Designing a nanobody against a Bacteroidales DUF4142 protein

The target was a DUF4142 domain-containing protein from Bacteroidales, and the sequence used may represent just one domain of it. The site lay on a helical surface and an adjoining loop, with a mixture of hydrophobic, polar and charged side chains.

Target sequence: MKKFLFLTVALFTMSVSFSFAQTKAEIQASVDRNAKLQKLCAKQPKETGVSDVDAYVSGVYKAAIASLKSSELLHNLYYRQIGETKDGVTDANSNQPTVEELVALGETLTEEAASIAKAGKGAEAAIKSSKENKNPLKAVKIATAIGFTTDVYPILVEESSARISIIKKMIETAKSAKM

Starting nanobody (VHH, 126 residues): QVQLVESGGGLVQPGGSLRLSCAASGSINPLSSNGWYRQAPGKQRELVAHISLSGLLNYADSVKGRFTISRDNAKNTVYLQMNSLKPEDTAVYYCNEHVRESYGRTIPTDSEDSSWGQGTQVTVSS

Residues are numbered sequentially along each chain, without an antibody numbering scheme. All structures were computed, and every effect came from comparing modelled interfaces, with nothing measured at the bench.

In the starting model, the nanobody's CDR1 rested L31 against target Q38, C41, I65 and L68. CDR2 gathered around target E72, while CDR3 reached target Q38, E72, H75 and K86. Each variant was made from the best design so far, the current lead, and compared with it.

1. L31K + L57F was predicted to impair binding severely. The variant could not be placed on the target with confidence. Binder L31 had occupied the largely nonpolar patch formed by target C41, I65 and L68, whereas binder L57 had only grazed target D91 and A92. Putting a charged lysine in that patch was a plausible cause, although the two changes were not tested separately.

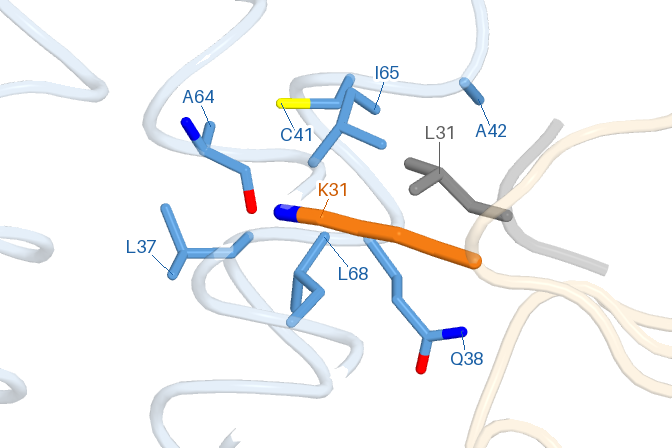
L31K near target Q38, C41, I65 and L68, with the variant laid onto the earlier pose, the old side chain gray, the new one orange and target residues blue. Each close-up shows one of several predicted models, with close polar atoms joined by dashes; only those that persist from model to model count as bonds in the text.

2. S52Y + Y103M was also predicted to impair binding, though less drastically. In CDR2, serine 52 had hydrogen-bonded to target E72, and tyrosine merely leaned against it. In CDR3, tyrosine 103 had touched target K86, and methionine found no lasting partner. Either loss could have mattered. A short serine may simply have been better placed than a long tyrosine to reach the carboxylate.

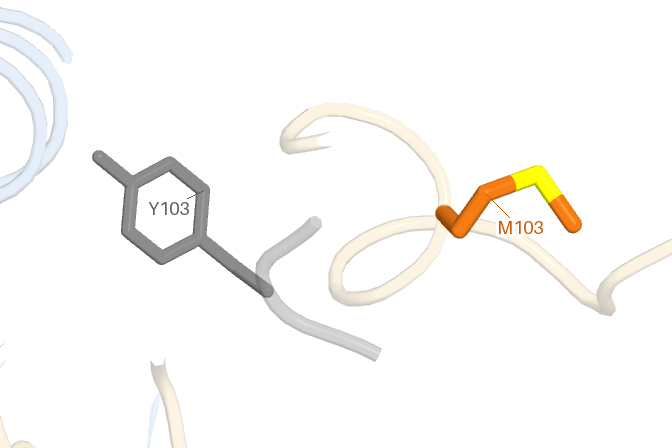
Y103M, with the old binder laid onto the new pose and no target residue close enough to be drawn.

3. N29F left predicted binding essentially unchanged. This CDR1 asparagine had brushed target A42, and phenylalanine made no consistent contact. Nearby, binder I28 and P30 gained contacts with target A42 and K69, respectively, while binder L31 lost target L68 and binder L53 lost target K69. These gains and losses may have cancelled, and the starting design remained the current lead.

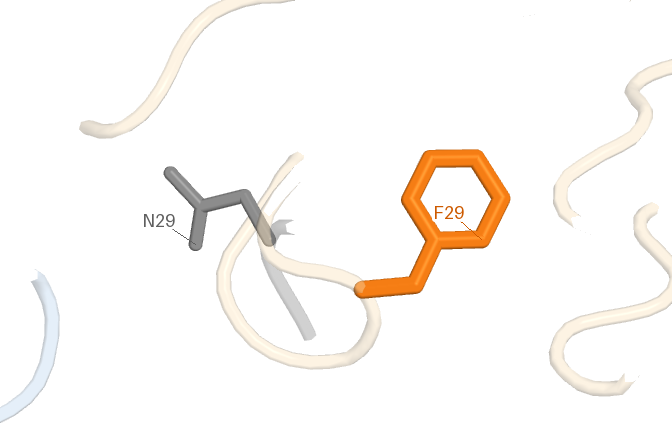
N29F, with the old binder laid onto the new pose and no target residue within drawing range.

4. With L31Y + L53E + Y103L, predicted binding was heavily impaired, and no reliable pose emerged. Binder L31 and L53 had both lain against target L68, with L53 also contacting target K69 and bonding through its backbone to target E72. Tyrosine may have crowded the first site, and glutamate at the second would have brought negative charge close to E72. Binder Y103, the partner of target K86, was replaced as well, so no single change could be blamed.

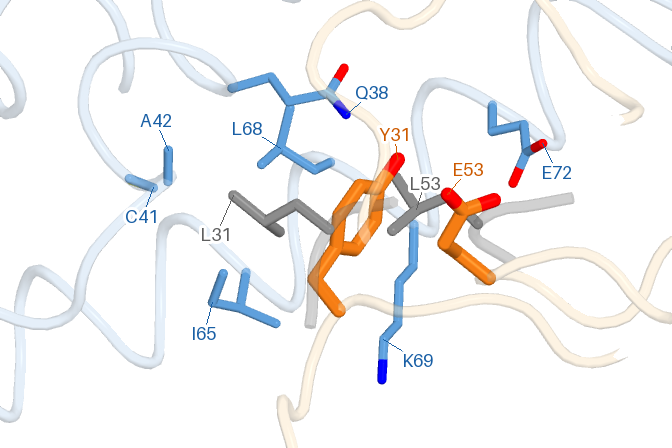
L31Y + L53E, shown with target Q38, C41, I65, L68, K69 and E72.

5. L53S + V99L was predicted to impair binding. Serine 53 kept only glancing contact with target K69 and E72, giving up the leucine's packing against target L68 and its backbone hydrogen bond to E72. In CDR3, leucine 99 lost the backbone bond that valine had made to target Q38. A new contact between binder N58 and target V89 evidently did not compensate for loosening both loops.

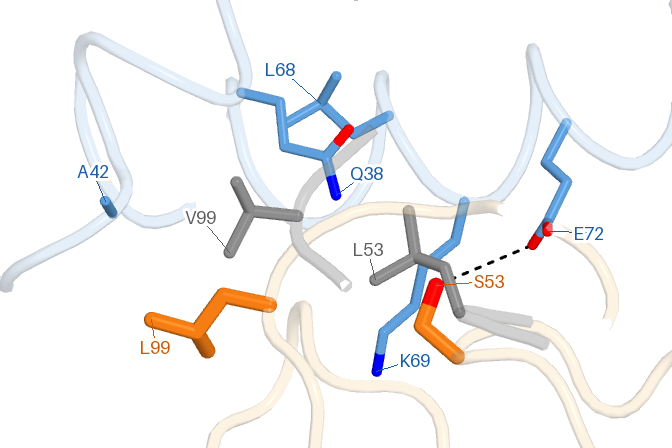
L53S + V99L among target Q38, A42, L68, K69 and E72.

6. R100N was predicted to improve binding, and this variant became the current lead. The CDR3 arginine had just reached target Q38, and asparagine lightly touched target Q38 and A42. Such faint contacts did not explain the gain. Removing a positive charge near target K39, or altering the shape of the loop, may have helped.

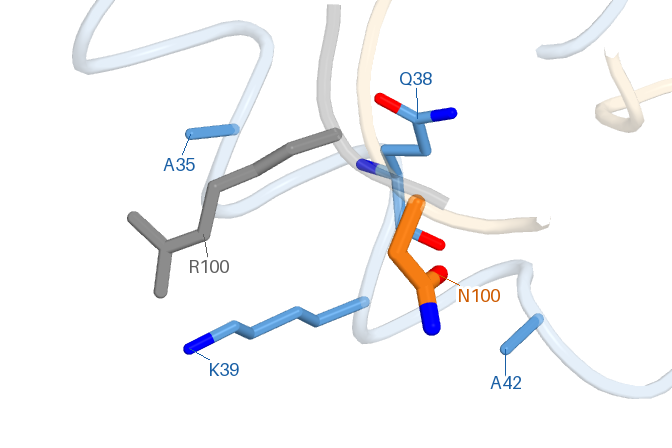
R100N beside target A35, Q38, K39 and A42.

7. L53N + N100H + R105M was predicted to impair binding sharply, leaving the model without a dependable pose. In the current lead, binder L53 had lain against target L68, K69 and E72, and binder R105 had formed a salt bridge with target D87 while touching target V89. Asparagine offered less nonpolar surface, and methionine could not pair with an acid. Binder position 100 had little direct contact to lose, but its share of the effect remained unknown.

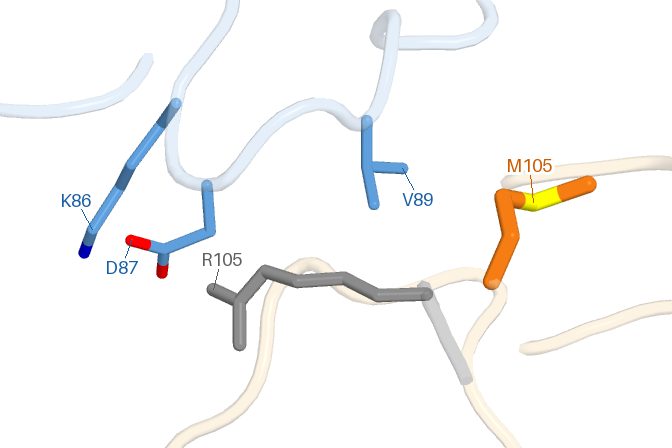
R105M near target K86, D87 and V89.

8. For L53F + N58Y, the prediction was improved binding, and both CDR2 changes were carried forward. Phenylalanine 53 met the same target residues as leucine, L68, K69 and E72, probably covering their nonpolar parts more fully with its ring. Tyrosine 58 only skimmed target T90, where asparagine had skimmed target V89 through A92. Elsewhere, binder L57 gained a backbone hydrogen bond to target D91, and binder Y103 gained contact with target V31. This variant alone could not apportion the credit.

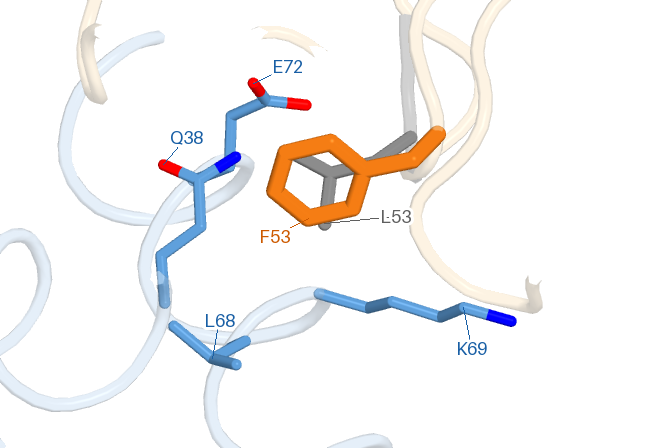
L53F with target Q38, L68, K69 and E72.

9. L31Q + Y103G was predicted to impair binding. Glutamine 31 hydrogen-bonded to the backbone of target Q38 and C41 and still touched target I65, but lost the leucine's packing against target C41 and L68. Binder Y103 had by now lain across a broad surface including target N34, Q38, L68 and H75, whereas glycine only grazed target H75 and Y79. The pose shifted, separating binder P30 from target I65, F53 from target E72, and L57 from target D91. New hydrogen bonds thus did not guarantee a better interface.

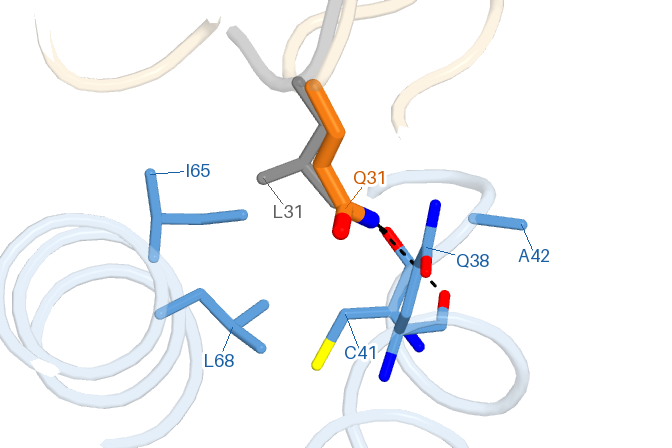
L31Q among target Q38, C41, A42, I65 and L68.

10. N29S + Y103G + R105Y was predicted to improve binding, giving a new current lead. Serine 29 gave up a hydrogen bond to the backbone of target A42, and glycine 103 again surrendered the tyrosine's broad contacts. However, binder position 105, where arginine had by this stage only brushed target D87 and V89, now set a tyrosine against target E72, H75, G88 and V89, with a hydrogen bond to H75. Binder G104 gained a backbone bond to target Q38, and binder E101 met target A42. Glycine may have let CDR3 rearrange so that the new ring could bridge helix and loop. Since Y103G also appeared in variant 9, its value probably depended on the accompanying changes.

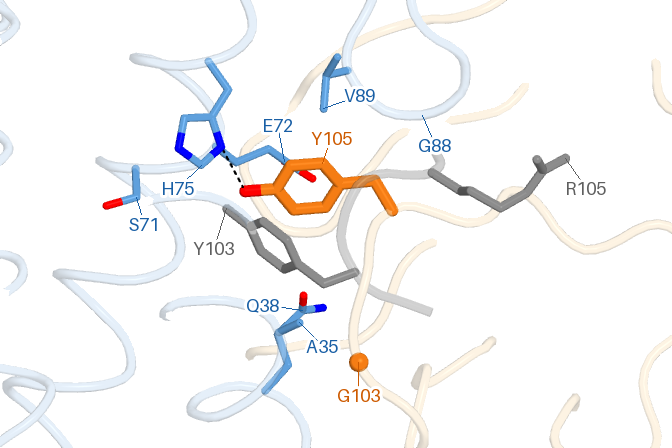
Y103G + R105Y with target A35, Q38, E72, H75, G88 and V89.

11. L31Y + S54D + L56I was predicted to impair binding greatly, and its placement became uncertain. All three binder positions had been well engaged: L31 in its nonpolar patch, S54 hydrogen-bonded to target E72, and L56 spanning target E72, L73, N76, V89 and D91. Aspartate would probably have repelled E72, while tyrosine's bulk or isoleucine's different branching could have spoiled a close fit.

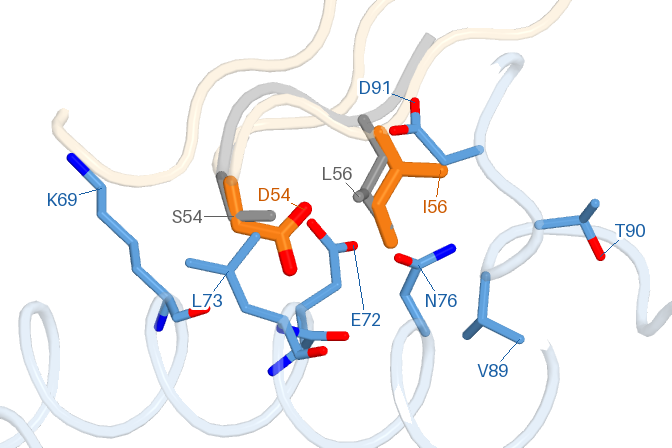
L56I + S54D near target K69, E72, L73, N76, V89 and D91, with the variant laid onto the earlier pose.

12. S54W alone was enough to impair predicted binding severely. No trustworthy pose remained. Binder S54 had nestled against target K69, E72 and L73, bonding to E72 through both backbone and side chain. Tryptophan removed the hydroxyl and was probably far too large for the space.

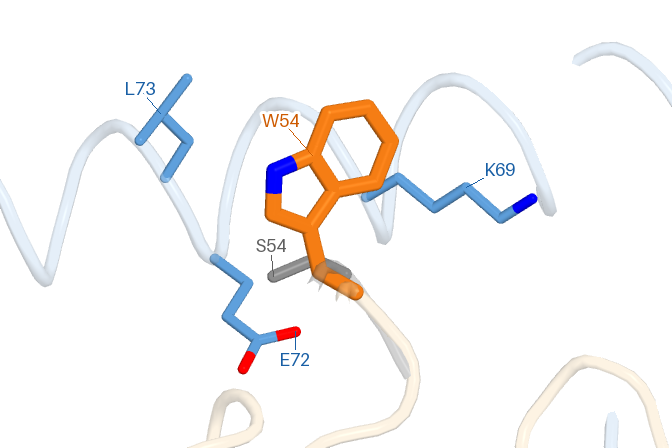
S54W beside target K69, E72 and L73.

13. L31K + L56M was likewise predicted to impair binding by a wide margin, with no convincing arrangement of the complex. Lysine again replaced the binder leucine facing target C41, I65 and L68, and flexible methionine replaced the one lying between target L73 and V89. Every variant that altered binder L31 had fared worse, suggesting a preference for leucine, although each had carried other changes too.

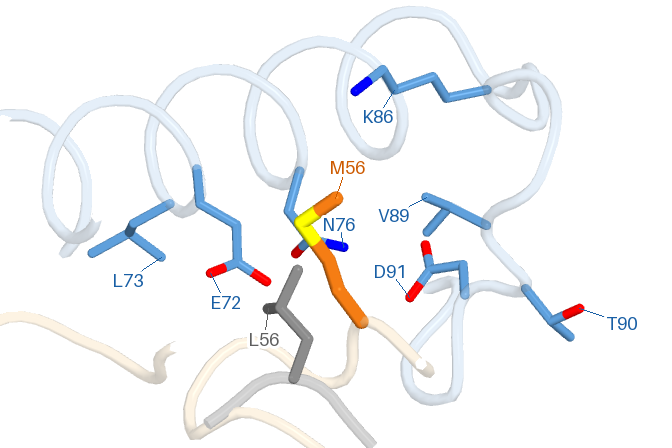
L56M among target E72, L73, N76, V89 and D91.

14. F53L, a return to the starting residue, was predicted to impair binding strongly. Leucine still touched target L68, K69 and E72 but did not reach target Q38 as phenylalanine had. In CDR3, binder E101 lost target A42 and binder Y105 lost target G88. This single change showed that the ring mattered in the current lead, perhaps by steadying CDR3 as well as by making its own contacts.

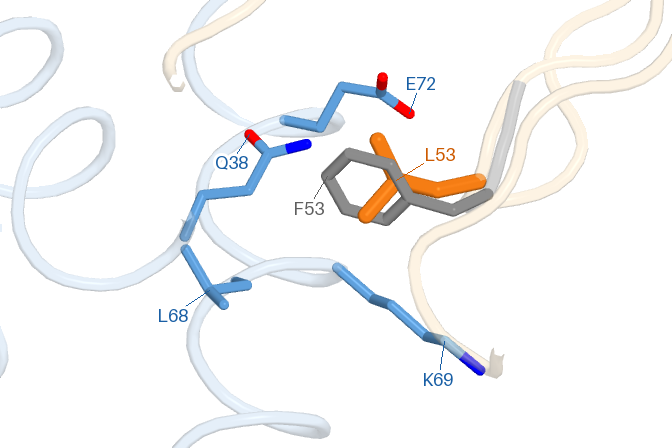
F53L with target Q38, L68, K69 and E72.

15. F53Y + V99R + E101D was predicted to impair binding. Tyrosine 53 kept contact with target L68, K69 and E72 and hydrogen-bonded to target Q38. However, arginine 99 only grazed target A42, which valine had sat against, and the shorter aspartate 101 lost hold of it. Binder G104 lost its bond to target Q38, and binder Y105 lost both its bond to target H75 and its contact with target G88, although binder I107 gained target V89. The cost seemed to fall on CDR3, but the responsible change was not isolated.

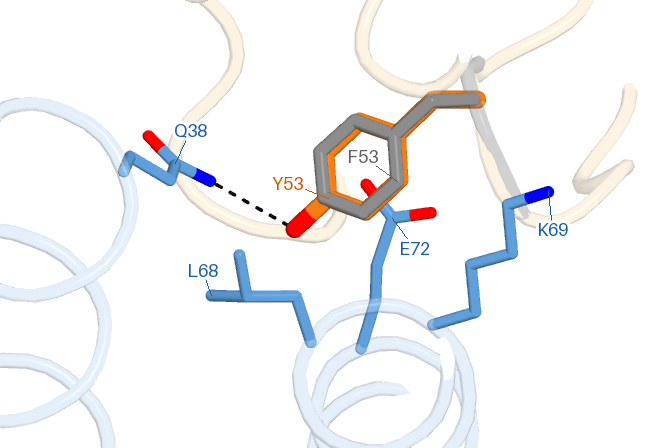
F53Y near target Q38, L68, K69 and E72.

16. T109K made no appreciable difference to predicted binding. Neither threonine nor lysine at this CDR3 position held any contact with the target, which probably explained the tolerance. The change was not kept.

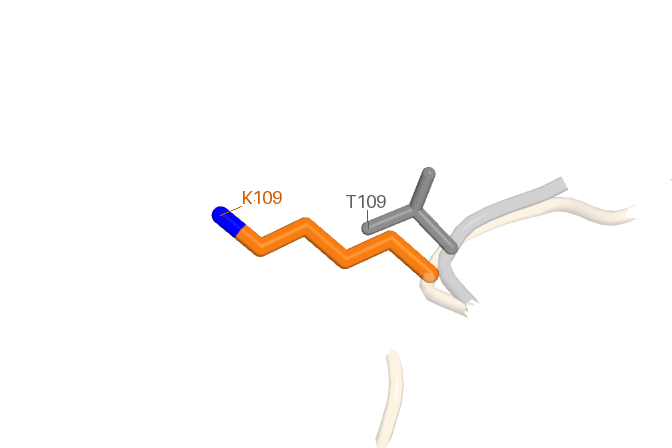
T109K, with no target residue near enough to be drawn.

The best design overall was variant 10, which carried N29S + L53F + N58Y + R100N + Y103G + R105Y. It was predicted to bind far better than the starting nanobody, and its interface was modelled with confidence.

Final sequence: QVQLVESGGGLVQPGGSLRLSCAASGSISPLSSNGWYRQAPGKQRELVAHISFSGLLYYADSVKGRFTISRDNAKNTVYLQMNSLKPEDTAVYYCNEHVNESGGYTIPTDSEDSSWGQGTQVTVSS

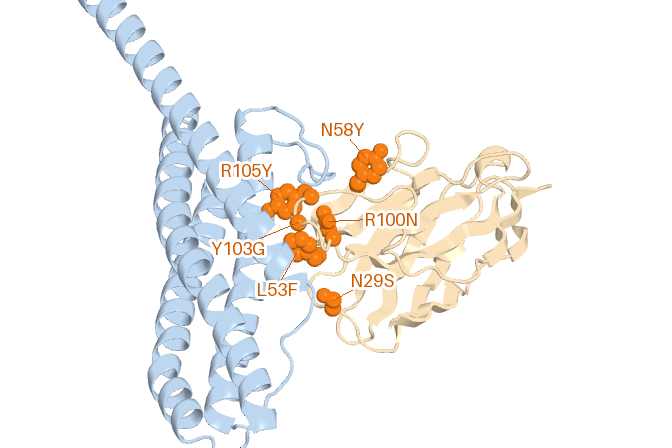
The whole final complex, with the target pale blue, the binder pale orange and side chains that differ from the start as orange spheres.

For this target, the predictions favored a binder with leucine at 31 against target C41, I65 and L68, and phenylalanine at 53 across target Q38, L68, K69 and E72. Small hydroxyl-bearing serines at binder positions 52 and 54 suited target E72, while binder L56 and the backbone of L57 engaged the target loop around D91. In CDR3, the favored combination was asparagine at 100, glycine at 103 and tyrosine at 105, with that ring between target H75 and V89, and binder V99 and E101 against target A42. The clearest things to avoid were a bulky residue at binder position 54 and a smaller one at 53. With less certainty, because they were tested only in combinations, the predictions also disfavored polar or larger residues at binder position 31 and acidic side chains next to target E72.